User: The target is bacterioferritin: MKGNREVINQLNQVLYHHLTAINQYFLHSRMFNDWGIEQLGSAEYKESIRQMKHADKVIERILFLEGLPNLQHLGKLYIGQHTEEVLNCDIRKVKENIEAIKQAVELAEAQQDYVTRDLVQEILEKEEEYWDWLDTQLDLVENVGIENYIQSQI

The starting minibinder is: DEDDSDLIALIVRILEFLWIARKGNREDAIEVIKFAERIVKISPDSPEVKELESILKRLGEFFEEDDDDDDDDD

Modelled complex:
Amino acid sequence: MKGNREVINQLNQVLYHHLTAINQYFLHSRMFNDWGIEQLGSAEYKESIRQMKHADKVIERILFLEGLPNLQHLGKLYIGQHTEEVLNCDIRKVKENIEAIKQAVELAEAQQDYVTRDLVQEILEKEEEYWDWLDTQLDLVENVGIENYIQSQI
Amino acid sequence: DEDDSDLIALIVRILEFLWIARKGNREDAIEVIKFAERIVKISPDSPEVKELESILKRLGEFFEEDDDDDDDDD
Repeated sequence: MKGNREVINQLNQVLYHHLTAINQYFLHSRMFNDWGIEQLGSAEYKESIRQMKHADKVIERILFLEGLPNLQHLGKLYIGQHTEEVLNCDIRKVKENIEAIKQAVELAEAQQDYVTRDLVQEILEKEEEYWDWLDTQLDLVENVGIENYIQSQI
Repeated sequence: DEDDSDLIALIVRILEFLWIARKGNREDAIEVIKFAERIVKISPDSPEVKELESILKRLGEFFEEDDDDDDDDD
């Protein structure tokens, strides 16, 4: 099916941000495991996989609309040097993802591409859930202190 | 200045982590393989794509042997 050019271009922006997130969250998972913080390592790894699942759905939609998925450029990574900085870097990344997805929702609805709109809305809900989870981790750090928080995540 | 080679290198690193470190579960490995297969299908031919295809073929053979041994023998 021939899709709208602007919708396809914005889906490629969503894809770009998701591919970048796969890399960032995977690297953070390796770092937490190296630091011995296994629960956070597992959480980062699972989120990297979820970004991969979302990226695949976006690729599939671009192809259905007869667009060309852009895989040629991964974005800049936000890499933390300690636990709290990692959580803040991930918040920065998920906010960027959310902004690109919101633009895709708006464009798809304006172009009456309701299937694309529903797809990216579902992804948006999952990204907002992740942002909320990250906020909760930072709240725990504040409430119990970084040392107690890290102990809870070994 | 890389094409899709940076993404392919990332996928290879994730697959090596899953395989060598045995850190992921089977369901996670299936998701990574599915994504990798899509990337191979839509990417231009390159040495990096051929390397990933080779890795996927070896992983496919391994999972077939593991499934046959585990599932069939109860």

All structures and binding outcomes here are computed predictions, not laboratory measurements.

The first round is D3T+V32F+R38H. Binder Asp3 grazes target Leu71, Gln72 and His73, and Val32 rests on target Met52. Arg38 lies against target Asp56 and Ile59, forming salt bridges with Asp56 and Glu60. Is this an upgrade?

Expert: No, a large predicted downgrade, with no reliable placement on the target. Histidine probably cannot sustain arginine's salt bridges, and phenylalanine may crowd the interface, but their effects cannot be separated. The starting design remains the baseline.

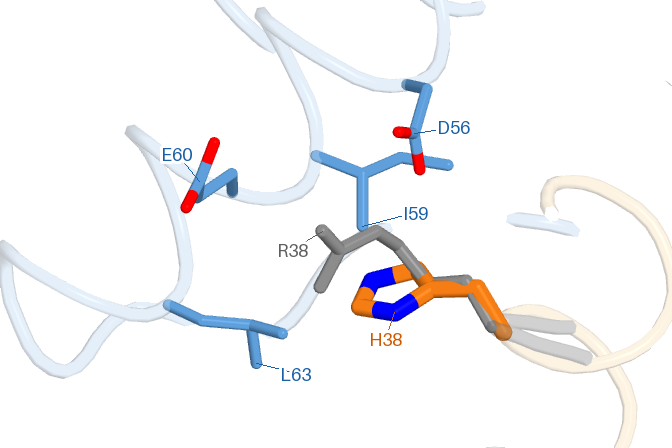
R38H near target Asp56, Ile59 and Glu60, with the old side chain gray, the new one orange and target residues blue. Throughout, dashed lines are the polar contacts of just the one model drawn; the discussion ignores those that don't recur across predictions.

User: Binder Asn25, in a loop, just reaches target Lys46. What happens to binding with N25D?

Expert: It is predicted to improve. Asp25 forms a salt bridge with target Lys46, so the likely benefit is a complementary charge on a side chain of similar size. N25D joins the baseline.

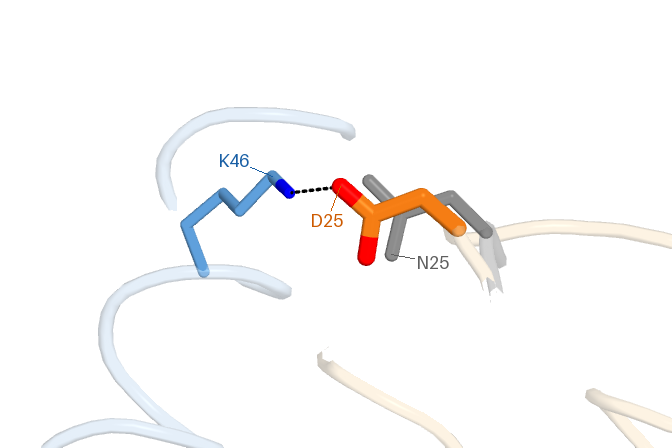
N25D beside target Lys46.

User: Binder Asp1 brushes target Gln72, Ile14 meets target Phe26, and Phe35 sits among target Ile22, Met52, Ala55, Asp56 and Ile59. Is D1Q+I14M+F35R a gain or a loss?

Expert: Seemingly a heavy loss, with no convincing complex predicted. My main suspect is F35R, which would put a charge into a mostly hydrophobic patch.

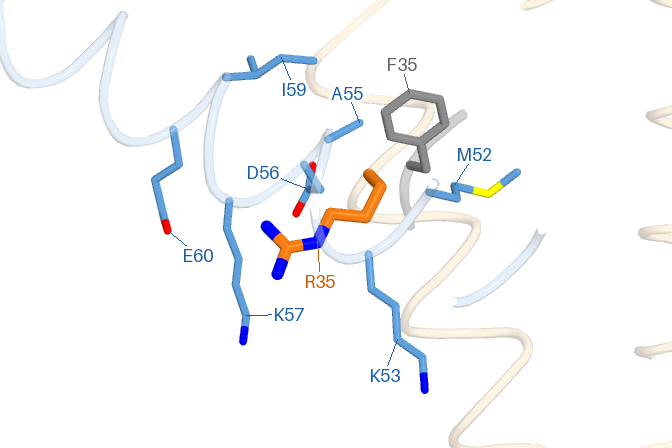
F35R overlaid on the earlier pose, near target Met52, Ala55, Asp56 and Ile59.

User: Binder Asp3 skims target Gln72, while Ala21 has no steady partner. Claim: D3N+A21Q binds better than the baseline. Agree or disagree?

Expert: Agree, it is predicted to bind better. Asn3 hydrogen-bonds to the backbone of target Gln72 and nestles against Gln72 and His73, while Gln21 only grazes target Arg30. Asparagine can donate a hydrogen bond where aspartate cannot, which may help, though neither replacement is tested alone. Both carry forward.

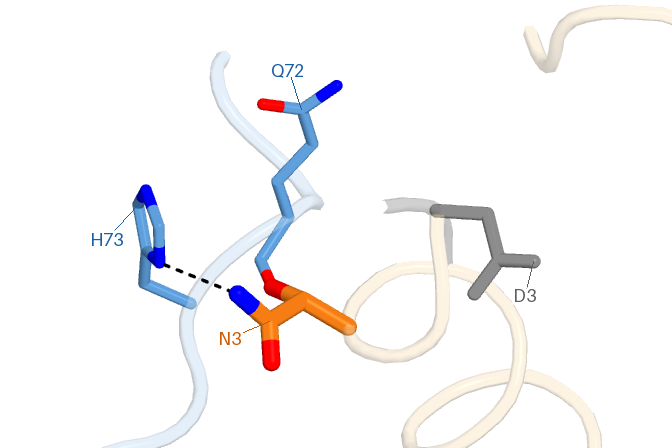
D3N beside target Gln72 and His73, with the old binder overlaid on the new pose.

User: Binder Ile39 leans on target Leu71. Does I39V leave the target bound more firmly?

Expert: No, about as firmly in the prediction. Val39 still meets target Leu71, suggesting that the extra methyl group matters little. The baseline keeps isoleucine.

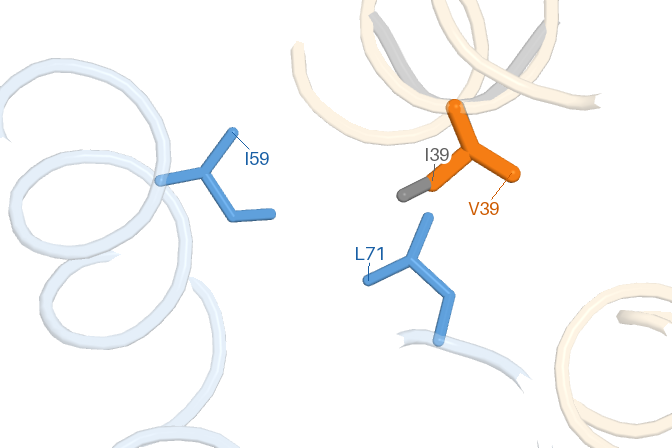
I39V near target Ile59 and Leu71.

User: Binder Asp6 contacts target Leu74, Arg38 pairs with target Asp56 and Glu60, and Ile42 covers target Pro69 and Leu71. Is D6I+R38L+I42V an upgrade?

Expert: No, a steep predicted downgrade. Ile6 keeps target Leu74, Val42 shifts to target Leu63, and Leu38 touches target Asp56 and Ile59 without salt bridges. Binder Leu10 and Ile14 gain target Phe26 and Met52 respectively, but Leu7 loses target Leu71 and Leu74. The missing charge pairing plausibly contributes.

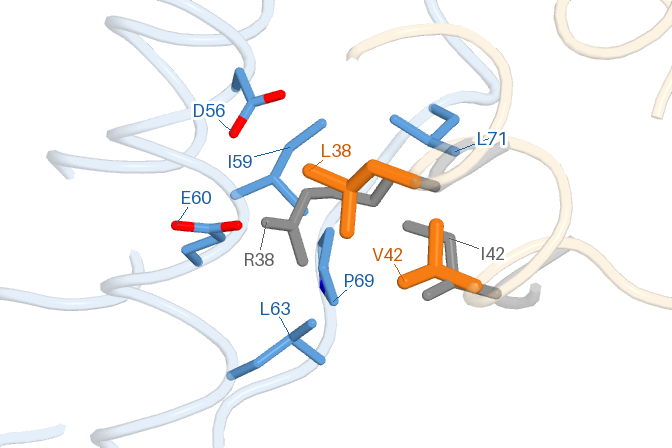
R38L+I42V near target Asp56, Glu60, Leu63, Pro69 and Leu71.

User: Binder Asp28 lies against target Tyr45 and forms a salt bridge with target Lys46. What happens with D28S?

Expert: Predicted binding gets weaker. Ser28 touches target Tyr45 and Ile49, binder Arg38 adds packing against target Glu60, and Leu7 loses target Leu74. The new packing apparently fails to repay the lost salt bridge.

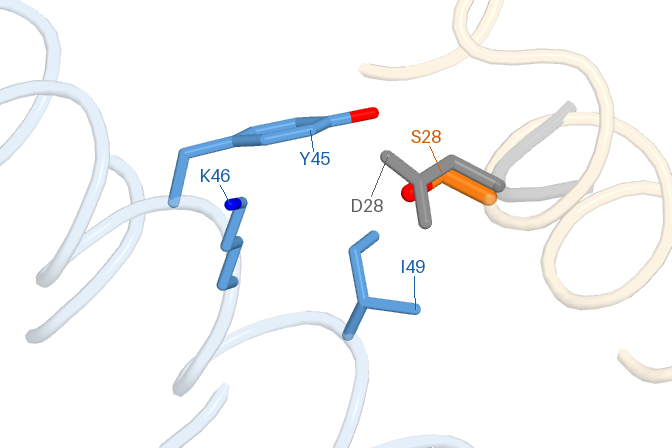
D28S beside target Tyr45, Lys46 and Ile49.

User: In the binder's first helix, Asp6 meets target Leu74, Ile14 meets target Phe26, and Gly24 brushes target Tyr45. Is D6P+I14P+G24A a gain or a loss?

Expert: A large loss, as modelled. The prolines keep those partners and Pro14 adds target Met52, but Ala24 has no stable contact, and binder Asn3 and Leu7 lose packing against target Gln72 and Leu74 respectively. Proline lacks the backbone hydrogen-bond donor a helix uses, so distortion is a likely cause.

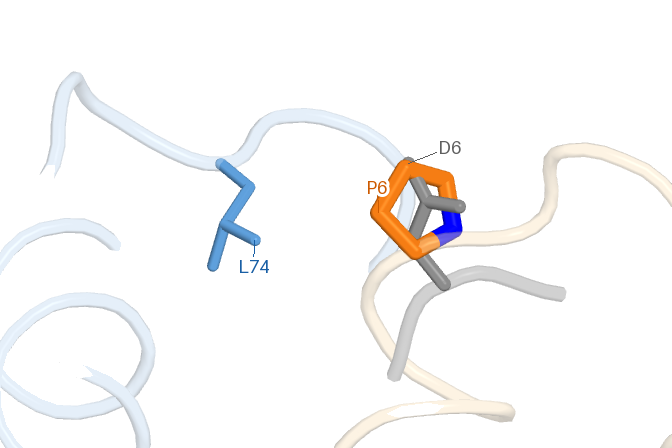
D6P beside target Leu74.

User: Binder Asp6 touches target Leu74, and Phe35 fits among target Ile22, Met52, Ala55 and Asp56. Claim: D6A+F35I is a better binder. Agree or disagree?

Expert: Disagree; it is predicted to bind far worse, without a dependable pose. Isoleucine is hydrophobic but may not fill the space a broad ring does. D6A could also contribute.

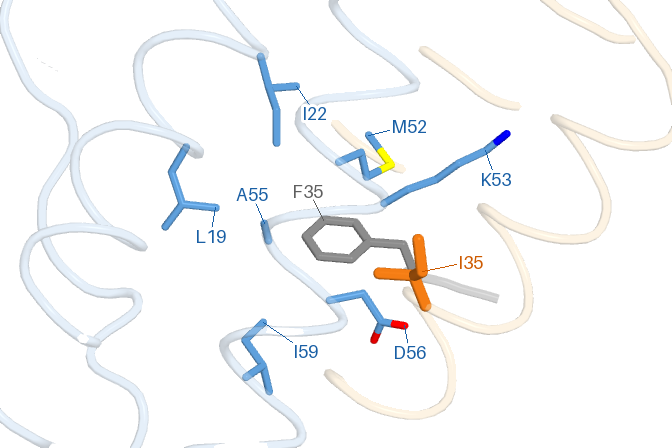
F35I among target Ile22, Met52, Ala55 and Asp56.

User: Binder Val32 contacts target Met52, Lys34 skims target Asp56, and Ile42 rests on target Pro69 and Leu71. Does V32D+K34F+I42V hold the target more firmly?

Expert: No, far less firmly by prediction, and its placement is uncertain. Burying an aspartate beside target Met52 could be costly, though the other replacements may share the blame.

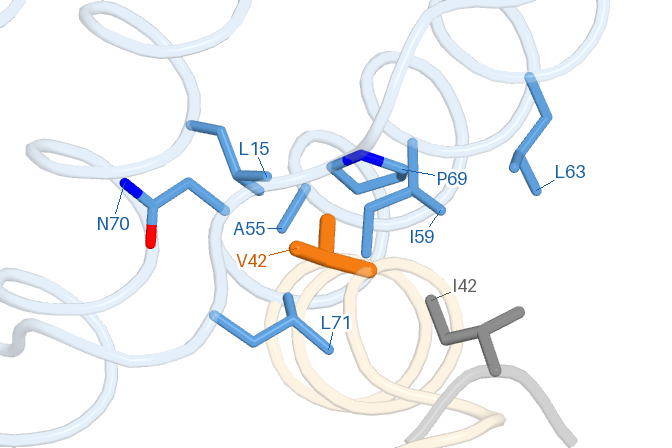
I42V overlaid on the earlier pose, near target Leu63, Pro69 and Leu71.

User: Binder Leu10 sits against target Ile22 and Asn23. Is L10V an upgrade?

Expert: No, a predicted downgrade. Val10 retains target Asn23 but loses Ile22, and binder Leu7 loses target Leu74. Valine seems too short to cover this hydrophobic spot.

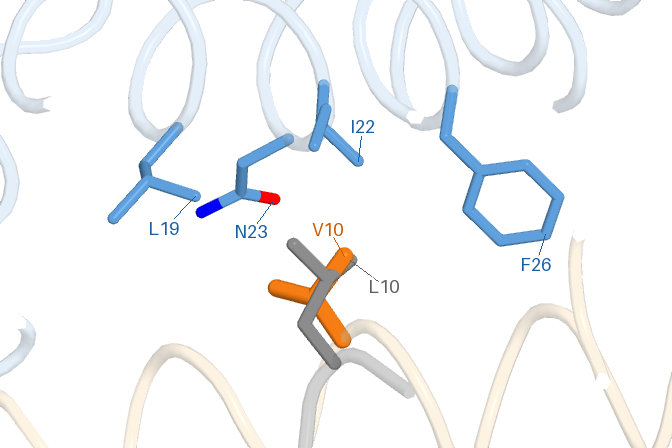
L10V near target Leu19, Ile22, Asn23 and Phe26.

User: Binder Asp28 touches target Tyr45 and pairs with target Lys46. What happens if we go with D28Y?

Expert: Computed binding gets much weaker, and no trustworthy pose emerges. Tyrosine removes the charge and is probably too bulky here.

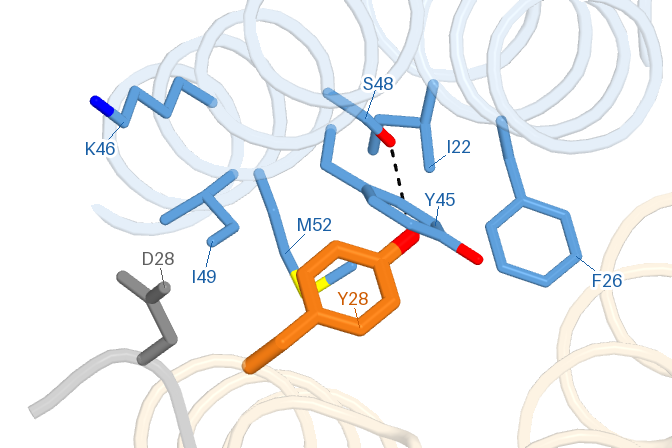
D28Y near target Tyr45, Lys46, Ile49 and Met52.

User: Binder Leu7 contacts target Leu19, Leu71 and Leu74; Leu10 meets target Ile22 and Asn23; Glu31 lies along target Lys53. Is L7V+L10T+E31W a gain or a loss?

Expert: A major predicted loss. Thr10 keeps its partners and hydrogen-bonds to target Asn23, and Trp31 stays on target Lys53. However, Val7 loses target Leu71, and binder Arg38 loses its salt bridge to target Glu60. Shrinking both leucines may cost more than a hydrogen bond returns.

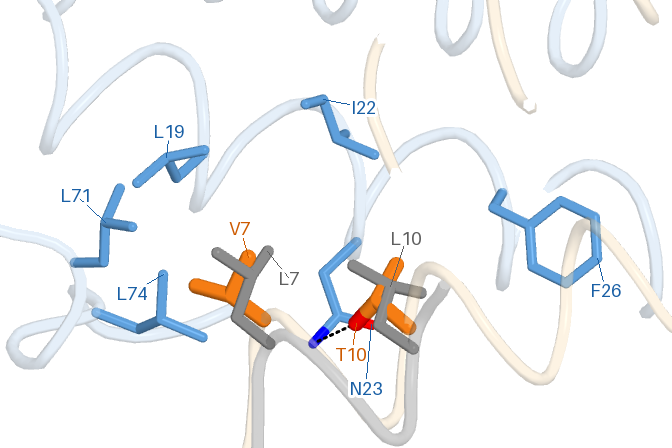
L7V+L10T near target Leu19, Ile22, Asn23, Leu71 and Leu74.

User: Val32, in the binder's second helix, rests on target Met52. Claim: V32P beats the baseline. Agree or disagree?

Expert: Disagree; modelled binding is far worse. Pro32 reaches target Ile49 and Met52, but binder Asp6 and Leu7 lose target Leu74, and Asp25 loses its bridge to target Lys46. These distant losses suggest that proline disturbs the helix and shifts the binder.

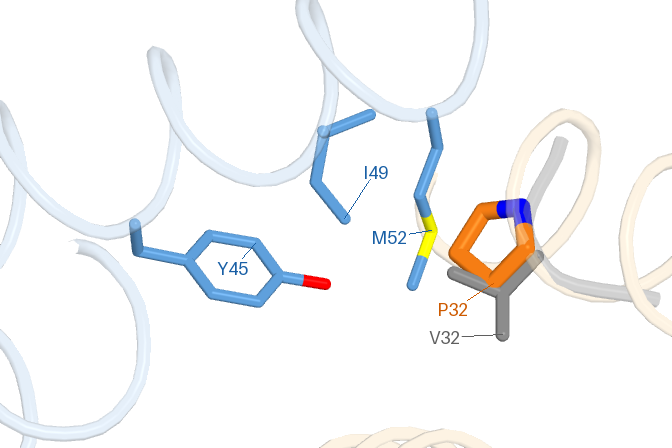
V32P beside target Tyr45, Ile49 and Met52.

User: Returning to binder Asp28, against target Tyr45 and Lys46, does D28A leave the target bound more firmly?

Expert: No, much less firmly in the prediction. Ala28 touches target Tyr45 and Ile49, but target Lys46 loses its bridges to binder positions 25 and 28, and target Leu74 slips away from binder Asp6 and Leu7. Serine's milder setback hints that polarity helps here.

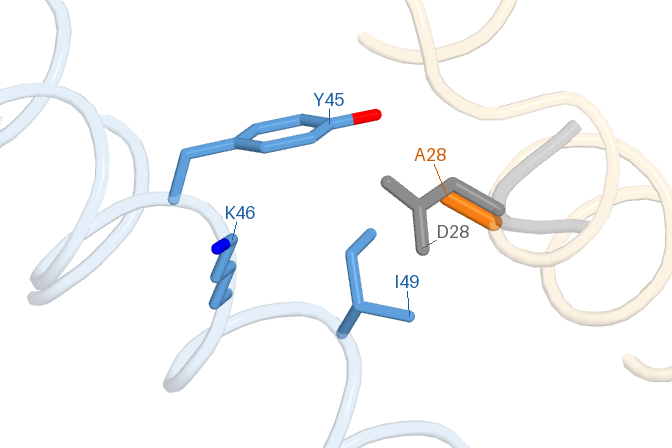
D28A beside target Tyr45, Lys46 and Ile49.

User: Binder Asp4 grazes target Leu71 and Gln72; Phe17 contacts target Phe26, Arg30 and Tyr45; Phe35 fills the patch around target Ile22 and Met52. Is D4E+F17M+F35L an upgrade?

Expert: No, a severe predicted downgrade, with no clear bound arrangement. Removing both aromatic rings probably sacrifices broad packing surfaces, though their individual costs are unknown.

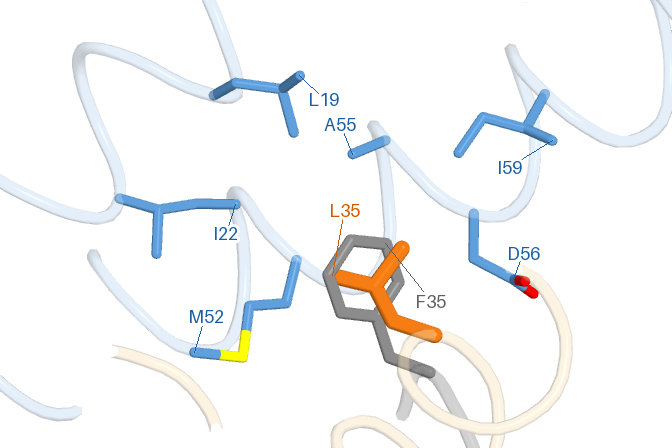
F35L among target Ile22, Met52, Ala55 and Asp56.

User: Binder Phe17 touches target Phe26, Arg30 and Tyr45, Asp28 pairs with target Lys46, and binder Glu53 has no steady target contact. What happens with F17Y+D28S+E53R?

Expert: Predicted binding improves, and all three enter the baseline. Tyr17 keeps the ring contacts and adds a hydrogen bond to target Asn33. Ser28 meets target Tyr45 and Ile49, binder Arg22 gains target Tyr45, and Arg53 stays unengaged. The salt bridges to target Lys46 disappear. Since D28S alone is unfavorable, the other replacements probably compensate, with tyrosine's hydroxyl the more obvious candidate.

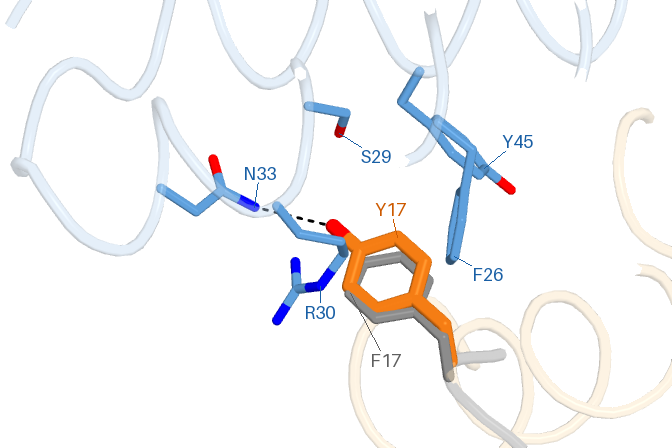
F17Y near target Phe26, Arg30, Asn33 and Tyr45.

User: Binder Asp4 now rests on target Leu71, Leu18 brushes target Tyr45, and Val32 contacts target Met52. Is D4A+L18A+V32A a gain or a loss?

Expert: Seemingly a gain in predicted binding, so all three carry forward. The alanines make only glancing contacts: Ala4 with target Leu71 and Gln72, Ala18 with target Tyr45, and Ala32 with target Ile49 and Met52. Binder Ile14 gains target Met52, while binder Arg22 and Arg38 shed some packing. The contacts do not clearly explain this; alanine may stabilize the helices or let them settle closer.

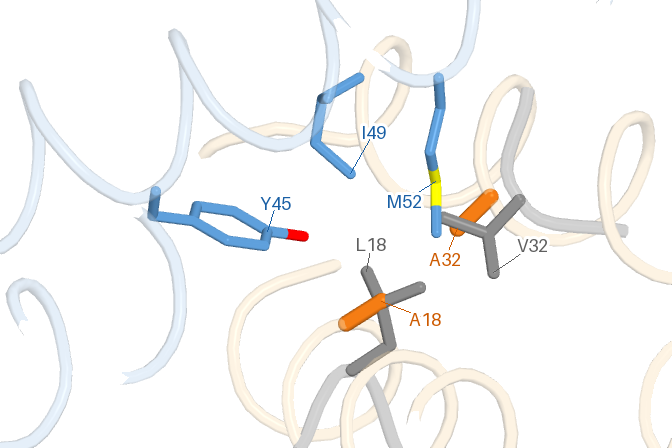
L18A+V32A near target Tyr45, Ile49 and Met52.

User: Binder Tyr17 lies against target Phe26, Arg30 and Tyr45, now hydrogen-bonding to both Arg30 and Asn33. Does Y17H hold the target more firmly?

Expert: No, far less firmly, as computed. His17 keeps the packing partners and the bond to target Arg30, but loses the bond to Asn33. Its shorter, more polar side chain probably cannot match tyrosine's reach and surface.

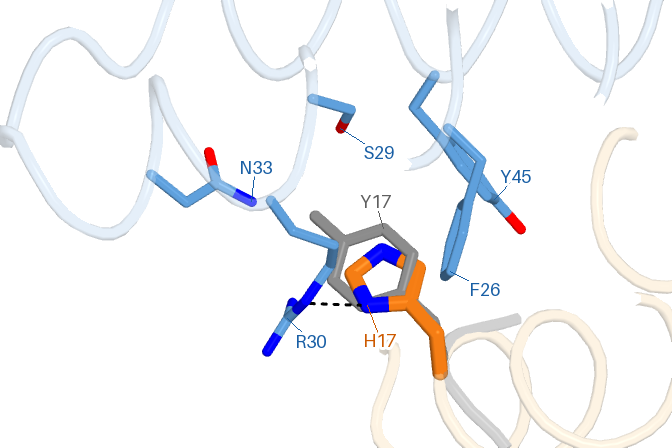
Y17H near target Phe26, Arg30, Asn33 and Tyr45.

User: Which design is best overall, and what does this target want?

Expert: The best carries D3N+D4A+F17Y+L18A+A21Q+N25D+D28S+V32A+E53R. It is predicted to bind far better than the start, with a confidently modelled interface.

Its sequence is: DENASDLIALIVRILEYAWIQRKGDRESAIEAIKFAERIVKISPDSPEVKELRSILKRLGEFFEEDDDDDDDDD

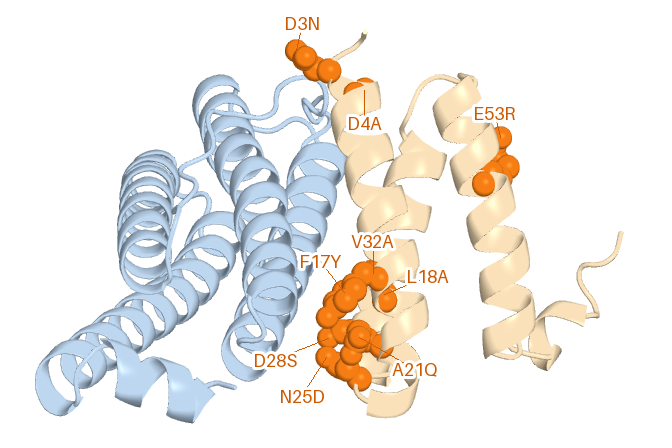
The final complex, with the target pale blue, the binder pale orange and side chains that differ from the start as orange spheres.

The predictions favor a hydrophobic face spread over two binder helices. On the first, Leu7 covers target Leu19 and Leu71, Leu10 reaches target Ile22 and Asn23, and Ile14 meets target Phe26 and Met52. On the second, Phe35 fills the patch around target Ile22, Met52 and Ala55, while Ile39 and Ile42 cover target Leu71. Valine is tolerated at binder position 39, but leucine is preferred at 10.

Around that face, they favor Tyr17, whose ring packs while it hydrogen-bonds to target Arg30 and Asn33; Arg38, whose charge pairs with target Asp56 and Glu60; and Glu31 alongside target Ile49 and Lys53. Binder position 28 suits a small polar residue, with aspartate ahead of serine when changed alone, and position 32 appears to suit a small nonpolar one. Aspartate at 25 helps when it pairs with target Lys46, though the final model lacks that bridge.

The predictions argue against prolines in these helices, tyrosine or alanine at 28, and histidine at 17. They also discourage bulk or charge at 32 and replacing Phe35 or Arg38, although that evidence comes only from combined replacements.